# Side-chain replacements in a minibinder against an oomycete methyltransferase domain

The starting design is a 66-residue minibinder that sets a sheet and a C-terminal helix against a methyltransferase type 11 domain-containing protein from Oomycota. All structures and binding effects described here are computed predictions, not measurements.

Target sequence: MADQLEMVRSHWNDFAVVFTETANKRMTLQCSSHLHSHLQLDRAQNVLEVAAGAGLGSLDAAQYLLDGRSKVPKETKRTFTVTDLAPVMVGLAEKNLSGVGTDTVEVKCREANGQDLVDVSADSVDRYIASLCLQLTPDPDALLREANRVLTPDGIAGFTIWGSPDRSGNFVIFGEADKELGNEEAAVEHPNFAMGKDLTALRQRFADAGFKHVQIWPFQCVVELWSGEEFAKFHMERFPTEDDEVKAKRFAVVKRLADEWLEKGTPIGLETYIILARK

Starting binder sequence: GYEDTDEYTAWTMSLPYNDEENDYYFRLLYDKKEEKMYLQLMDNDEILEEKELTEEQFADFYQEFQ

Backbone model:
Amino acid sequence: MADQLEMVRSHWNDFAVVFTETANKRMTLQCSSHLHSHLQLDRAQNVLEVAAGAGLGSLDAAQYLLDGRSKVPKETKRTFTVTDLAPVMVGLAEKNLSGVGTDTVEVKCREANGQDLVDVSADSVDRYIASLCLQLTPDPDALLREANRVLTPDGIAGFTIWGSPDRSGNFVIFGEADKELGNEEAAVEHPNFAMGKDLTALRQRFADAGFKHVQIWPFQCVVELWSGEEFAKFHMERFPTEDDEVKAKRFAVVKRLADEWLEKGTPIGLETYIILARK
Amino acid sequence: GYEDTDEYTAWTMSLPYNDEENDYYFRLLYDKKEEKMYLQLMDNDEILEEKELTEEQFADFYQEFQ
């Protein structure tokens, strides 16, 4: 009972502290930016993004549509529609994308369900973006069918998903530490890793949704931490309520595991898969 | 889970240490009235810990609850 509550509070401290540090929040933008560089956004006239969250990745995508970067004739109107299911996130996206649009580039934010794009016509979008969404959406096949439906015949749809846990130390090391310390119930693998484990099945999902051409490749997002000690300090220095003996023991295990990751030449971060799809 | 009421929008993530008396989970919450954002540690209906989040932090946590 006391041990149970202590473990819950330890998970709370890890979760709350880890995600408030700058390094973690920059990691997911890395794969979004890489995806955008392959989508030929500089030739796009109608871009749709689903699951955009607060629109931070959308800021990077939008730059490709602006004068001086875009290859589309400057008098041709271009539209970037940035969506998320949650109204609070749409509000944040509106704030973050404020002032990005121009006379010829409309940036608009709205609520949308990527699994049922009711207000988006078939064959109306020449670039589609869904970063870190497909692996967690309740019905990925519905999401893919809608992406295919709205995409123009010559359009490109871009996705990112979580890749292998073997190269994703930021999300694996604490579970490995918990196993070593005898807390195996806390060492459950993150469900977001599931989709990327079978790329043959993933390719079949795209084919079943009507995509005839699919390219998939890995991209390594990195947490900028240079040693196991730095990793352990970054994630654990904010555990003021944890018993000193327990904290020191966990720190030593986390430090060693992170050092072992780095010694193998594998950076600490998240492996992602970049996916381009055409109808 | 997901809840969207007149007072708040919330997402939940279950934790493994549950028993007959305790139901521990994380909750990401947007308070619609005060327009404030929280990360919470819950046990059943009780808030055990709460951290007010900036908009940037809320967006970062949102991805983990999806």

Binder Tyr17, Phe26, Leu39, Leu41 and Phe61 line the target's N-terminal helical surface, formed by Val8, His11, Trp12, Phe15 and Phe19. Binder Trp11, Tyr30, Met37, Phe58 and Tyr62 cover a second target patch, running from Ala86 to Leu92. Binder Glu49, Glu55 and Glu56 form salt bridges with target Arg9, Lys95 and Lys25, respectively. Each trial modifies the parent, meaning the best design so far, and is compared with it.

## Trial 1: p.Tyr30Val, p.Glu50Ala and p.Gln66Asn

The binder bearing p.Tyr30Val, p.Glu50Ala and p.Gln66Asn is predicted to engage the target less tightly than the parent does. In the parent, Tyr30 on strand 3 rests on target Val88, Glu50 grazes target Trp12, and terminal Gln66 meets target Leu136. The shorter side chains may fail to reach, but the variant cannot be placed reliably. The parent stays.

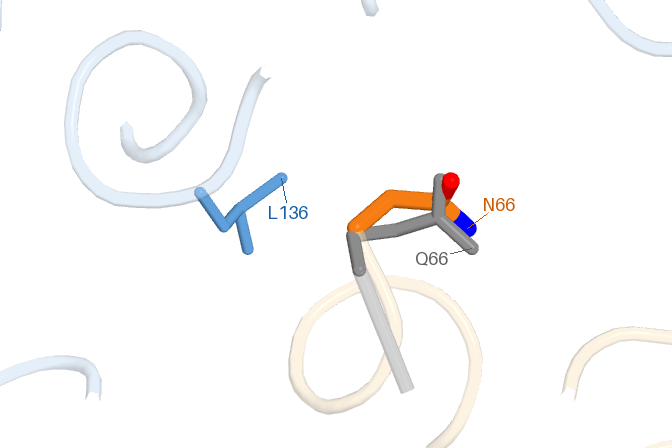
Binder p.Gln66Asn is shown near target Leu136, with the old side chain gray, the new one orange and the target blue. Only one of the repeated predictions is pictured each time, with dashes for its possible hydrogen bonds; a bond that most other predictions lack is treated as absent in the text.

## Trial 2: p.Glu64Lys

After p.Glu64Lys, the binder is expected to bind about as before. This helix position keeps its contact with target Phe15, while both it and binder Phe61 lose target Phe19. Tolerance of the reversal suggests that charge matters little here. The replacement is not kept.

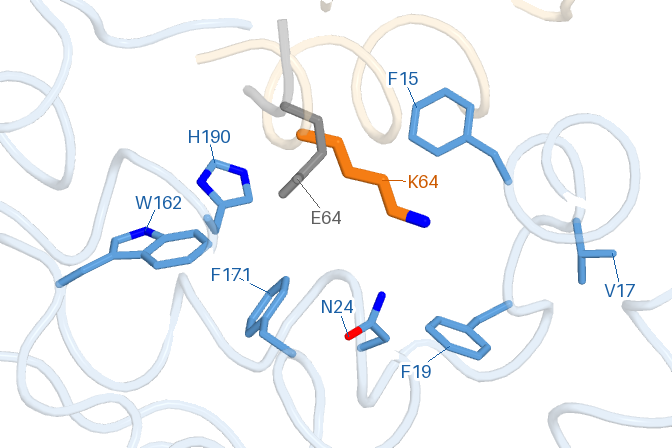
Binder p.Glu64Lys is shown with target residues including Phe15, Phe19 and His190.

## Trial 3: p.Asn22Leu, p.Phe26Ser and p.Phe58Met

Once p.Asn22Leu, p.Phe26Ser and p.Phe58Met are in the sequence, predicted affinity is lower. The parent's Phe26, on strand 3, lies against target His11, Trp12 and Phe15. Its Phe58 covers target Val88 and Met89, and loop residue Asn22 only brushes target Gln4. A small, polar serine plausibly leaves the aromatic patch uncovered, although no dependable pose emerges and no replacement is isolated. All are dropped.

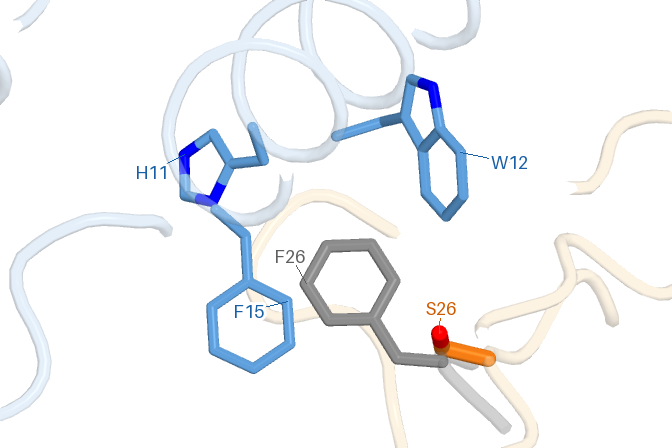
Binder p.Phe26Ser is overlaid on the parent's pose beside target His11, Trp12 and Phe15.

## Trial 4: p.Gln40Val

For p.Gln40Val, the computed verdict is a roughly equivalent binder. Glutamine and valine at this strand 4 position both merely skim target Trp12, which may explain the indifference. Elsewhere, binder Lys51 gains target Ala16, while binder Tyr17 and Glu49 lose some packing. The parent is retained.

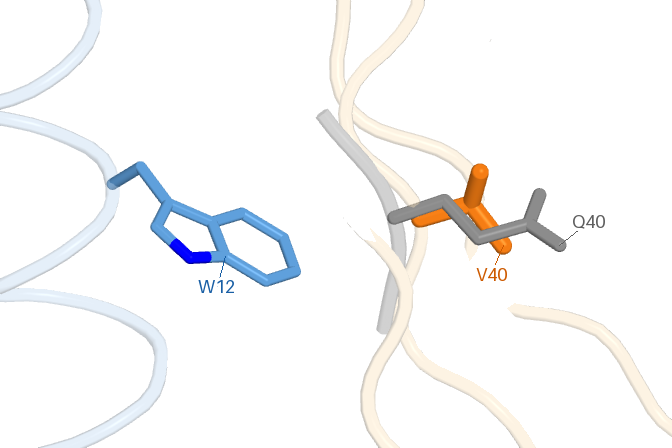
Binder p.Gln40Val is shown beside target Trp12.

## Trial 5: p.Tyr17Asp, p.Phe58Ile and p.Tyr62Ile

The binder bearing p.Tyr17Asp, p.Phe58Ile and p.Tyr62Ile is predicted to hold the target far less tightly than the parent does. The parent's Tyr17 reaches from a loop across target Gln4, Met7, Val8, His11 and Ala186. On the binder helix, Tyr62 hydrogen-bonds to target Asp84 and joins Phe58 against target Met89. Aspartate probably cannot replace a broad ring, and isoleucine has no hydroxyl, but the variant's placement is uncertain. It is discarded.

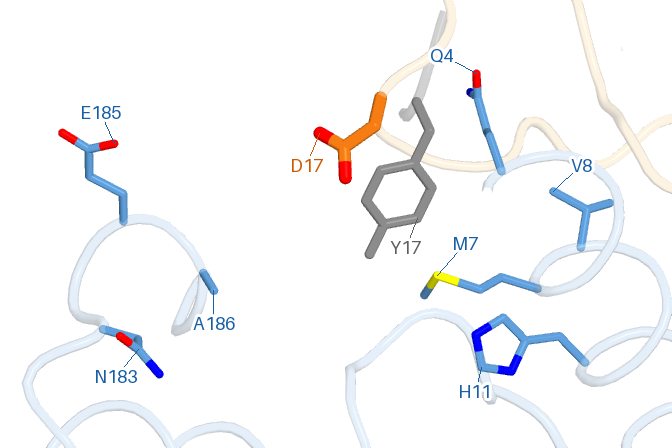
Binder p.Tyr17Asp is shown with target residues including Gln4, Met7, Val8 and His11.

## Trial 6: p.Tyr30Leu, p.Leu41Lys and p.Gln57His

After p.Tyr30Leu, p.Leu41Lys and p.Gln57His, the binder is expected to bind more loosely. The parent's Leu41, on strand 4, sits against target Val8 and Trp12, while its Tyr30 and Gln57 meet target Val88 and Thr20. Burying a charged lysine on a nonpolar surface could be costly, though there is no trustworthy pose to single it out. The parent stands.

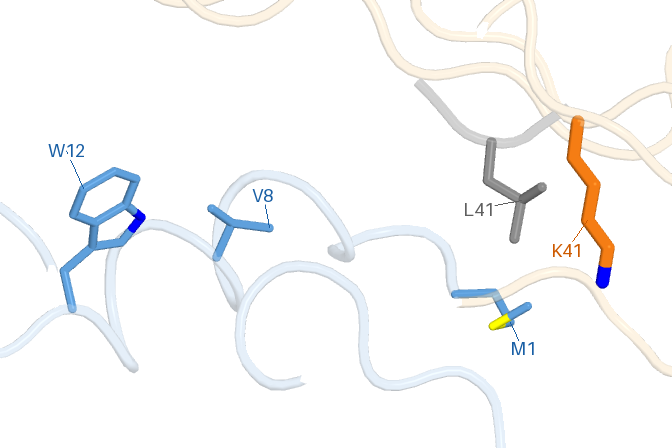
Binder p.Leu41Lys is shown with target Met1, Val8 and Trp12.

## Trial 7: p.Leu39Val

Once p.Leu39Val is in the sequence, predicted affinity is essentially unchanged. The shorter side chain on strand 4 gives up target Ala16 but retains Trp12 and Phe15, so a smaller hydrophobic residue appears sufficient. Leucine is kept.

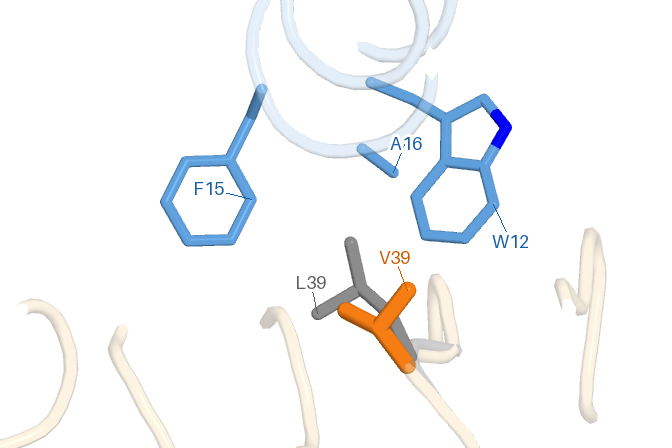
Binder p.Leu39Val is shown with target Trp12, Phe15 and Ala16.

## Trial 8: p.Phe58Leu

The p.Phe58Leu variant is modelled as a comparable binder. Leucine on the helix holds target Met89 but loses Val88. Binder Tyr2 gains packing and a hydrogen bond at target Leu85, perhaps compensating, while binder Tyr24 and Met37 lose target Gln4 and Leu92. The replacement is not carried forward.

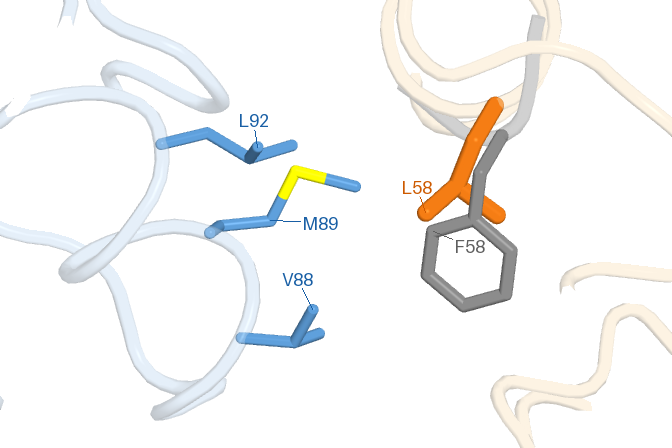
Binder p.Phe58Leu is shown with target Val88, Met89 and Leu92.

## Trial 9: p.Met37Pro

The binder bearing p.Met37Pro is predicted to engage the target about as tightly as the parent does. Methionine on strand 4 touches target Leu92, whereas proline makes no lasting contact. Binder Phe58 takes up target Leu92 instead, which may offset the loss. The parent remains.

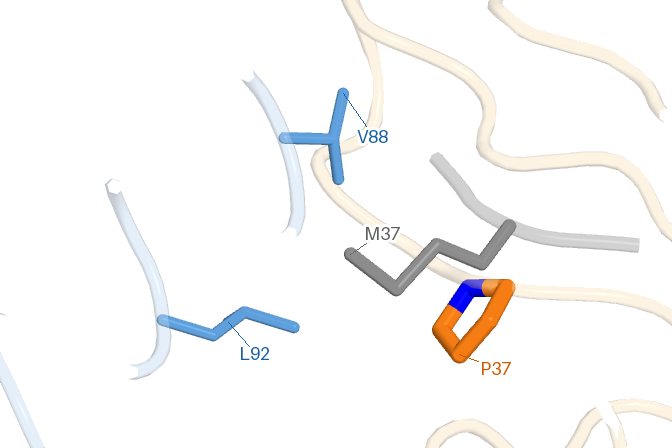
Binder p.Met37Pro is shown with target Val88 and Leu92.

## Trial 10: p.Thr9Glu, p.Asn22His and p.Lys51Arg

After p.Thr9Glu, p.Asn22His and p.Lys51Arg, the binder is expected to bind tighter. On binder strand 2, Thr9 has no stable contact, but the longer Glu9 reaches target Pro87 and Val88 and hydrogen-bonds to the Val88 backbone. Binder Arg51 keeps target Trp12 and exchanges lysine's packing against target Thr20 for a hydrogen bond. Binder position 22 stays peripheral. Either new hydrogen bond may contribute, and all three replacements pass into the new parent.

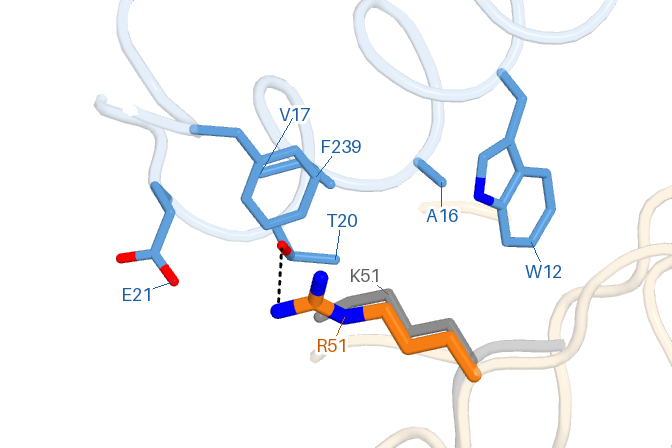
Binder p.Lys51Arg is shown with target residues including Trp12, Thr20 and Phe239.

## Trial 11: p.Tyr30Thr, p.Leu39Tyr and p.Glu56Arg

Once p.Tyr30Thr, p.Leu39Tyr and p.Glu56Arg are in the sequence, predicted affinity is far lower. No reliable pose results, so explanations rest on the parent. Arginine would turn the salt bridge with target Lys25 into repulsion, tyrosine may crowd target Trp12 and Phe15 where leucine and valine fit, and threonine may fall short of target Val88. None is kept.

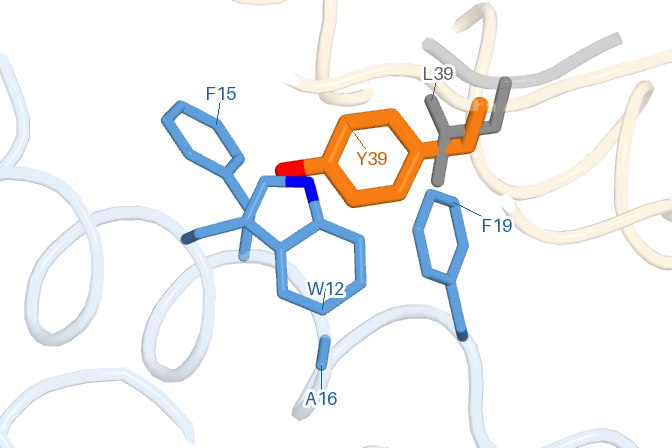
Binder p.Leu39Tyr is shown with target Trp12, Phe15, Ala16 and Phe19.

## Trial 12: p.Ala59Ile

For p.Ala59Ile, the computed verdict is an improved binder. Alanine on the binder helix scarcely reaches target Ala54 and Leu92, whereas isoleucine settles against both. The larger nonpolar side chain probably fills spare room, and the gain holds even though binder Glu56 approaches the like-charged target Glu21. This variant becomes the parent.

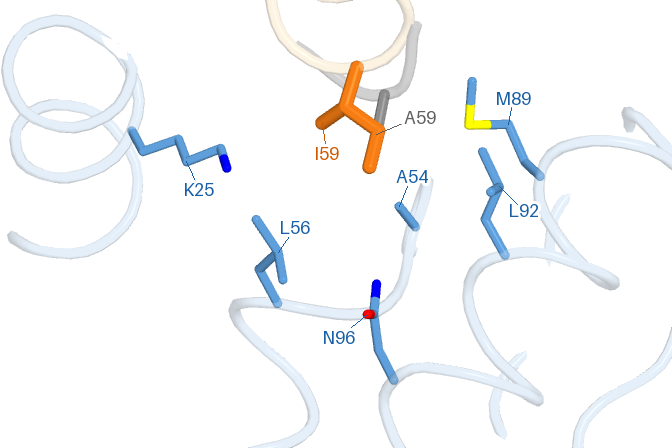
Binder p.Ala59Ile is shown with target residues including Ala54, Leu56 and Leu92.

## Trial 13: p.Tyr2Phe, p.Glu9Thr and p.Trp11Phe

The binder bearing p.Tyr2Phe, p.Glu9Thr and p.Trp11Phe is predicted to engage the target far less tightly than the parent does. Restoring binder Thr9 removes both its position's packing and the hydrogen bond to target Val88. Binder Phe11, on the same strand, keeps target Ala86 but also loses Val88. Binder Phe2 retains target Leu85 and Ala86 and adds Pro87. Withdrawal from target Val88 is a plausible cause, although the replacements cannot be separated. The parent stays.

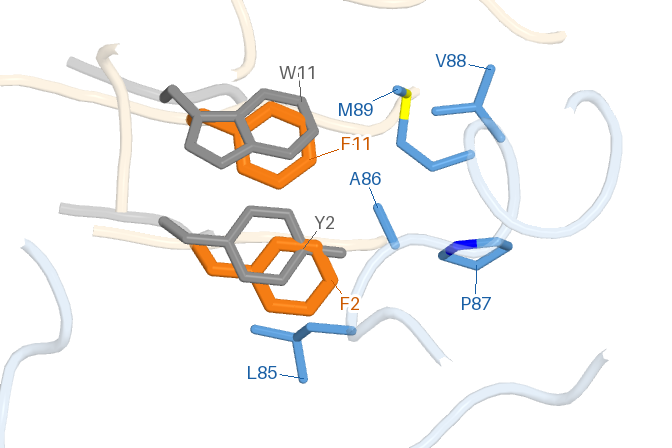
Binder p.Tyr2Phe and p.Trp11Phe are shown with target Leu85 through Met89.

## Trial 14: p.Glu9Val, p.Phe58His and p.Tyr62Arg

After p.Glu9Val, p.Phe58His and p.Tyr62Arg, the binder is expected to bind far more loosely. Valine's side chain cannot reproduce the hydrogen bond to target Val88. The parent's Phe58 covers target Val88, Met89 and Leu92, and its Tyr62 also meets Met89, a nonpolar surface that presumably suits histidine and arginine poorly. The variant has no well-defined placement and is set aside.

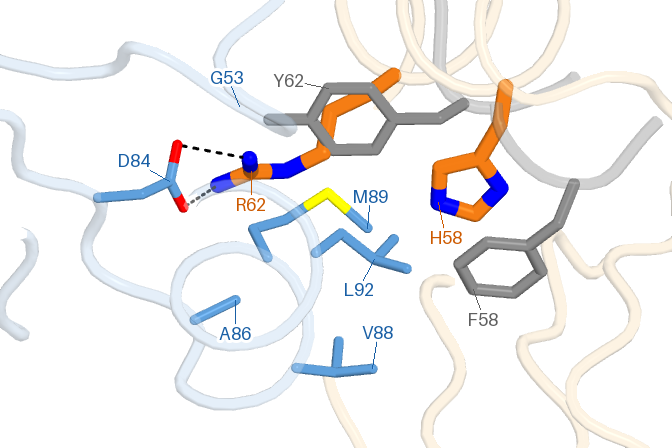
Binder p.Tyr62Arg and p.Phe58His are shown with target residues including Asp84, Val88, Met89 and Leu92.

## Trial 15: p.Tyr24Phe, p.Phe26Leu and p.Met37Phe

Once p.Tyr24Phe, p.Phe26Leu and p.Met37Phe are in the sequence, predicted affinity is higher. The local contacts do not explain this. Binder Phe24 keeps target Val8 but loses Gln4 and Leu5, binder Leu26 keeps target Trp12 and Phe15 but loses His11, and binder Phe37 only grazes target Val88 and Leu92. Gains elsewhere may matter: binder Pro16 meets target His11, binder Ile59 reaches target Leu56, and binder Asp60 forms a salt bridge with target Arg26. All three replacements are kept.

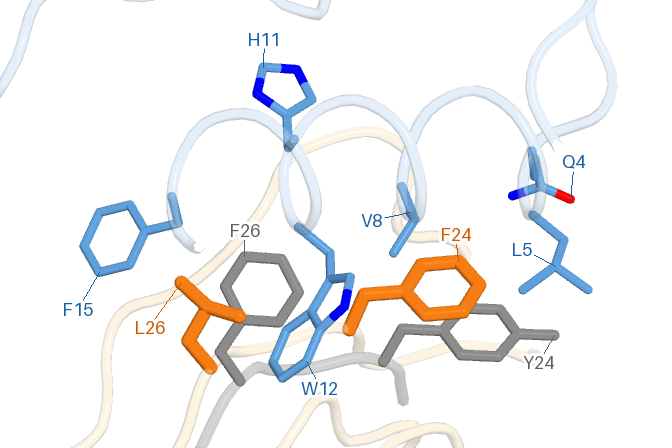
Binder p.Phe26Leu and p.Tyr24Phe are shown with target residues including Val8, His11, Trp12 and Phe15.

## The final design and what the target wants

The best design carries p.Thr9Glu, p.Asn22His, p.Tyr24Phe, p.Phe26Leu, p.Met37Phe, p.Lys51Arg and p.Ala59Ile. It is predicted to bind far better than the starting design, and its interface is modelled with confidence.

Final binder sequence: GYEDTDEYEAWTMSLPYNDEEHDFYLRLLYDKKEEKFYLQLMDNDEILEERELTEEQFIDFYQEFQ

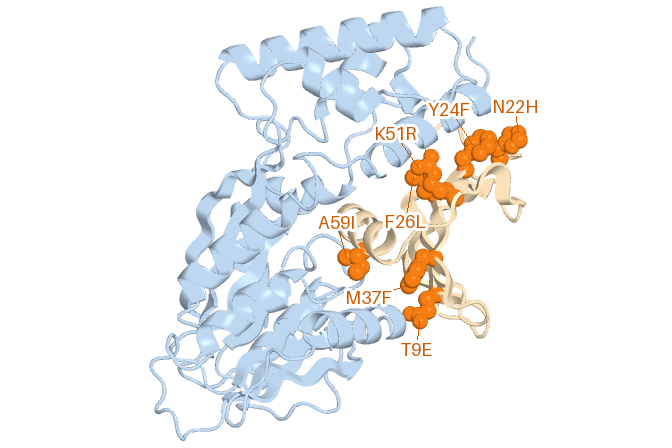
The final complex is shown with the target pale blue, the binder pale orange and side chains that differ from the start as orange spheres.

The predictions favor hydrophobic cover over both target patches. Along target Val8, Trp12 and Phe15, this comes from binder Tyr17, Phe24, Leu26, Leu39, Leu41, Phe61 and Phe65. Around target Ala86 to Leu92, it comes from binder Trp11, Tyr30, Phe58, Ile59 and Tyr62. Isoleucine at binder position 59 is the only gain traced to a single replacement. Valine is tolerated at binder position 39 and leucine at 58, while positions 37, 40 and 64 appear permissive.

Around these patches, the favored designs have glutamate at binder position 9 bonding to the target Val88 backbone, and arginine at position 51 against target Trp12. Acidic side chains at binder positions 49, 55, 56 and 60 pair with target Arg9, Lys95, Lys25 and Arg26.

The predictions disfavor variants with polar or charged side chains at binder positions 17, 26, 41, 58 or 62 in place of rings or leucine. They also disfavor those with smaller residues at 9, 11 or 30, a bulky ring at 39, or a positive charge at 56. These cautions come from combined replacements, so each remains an inference.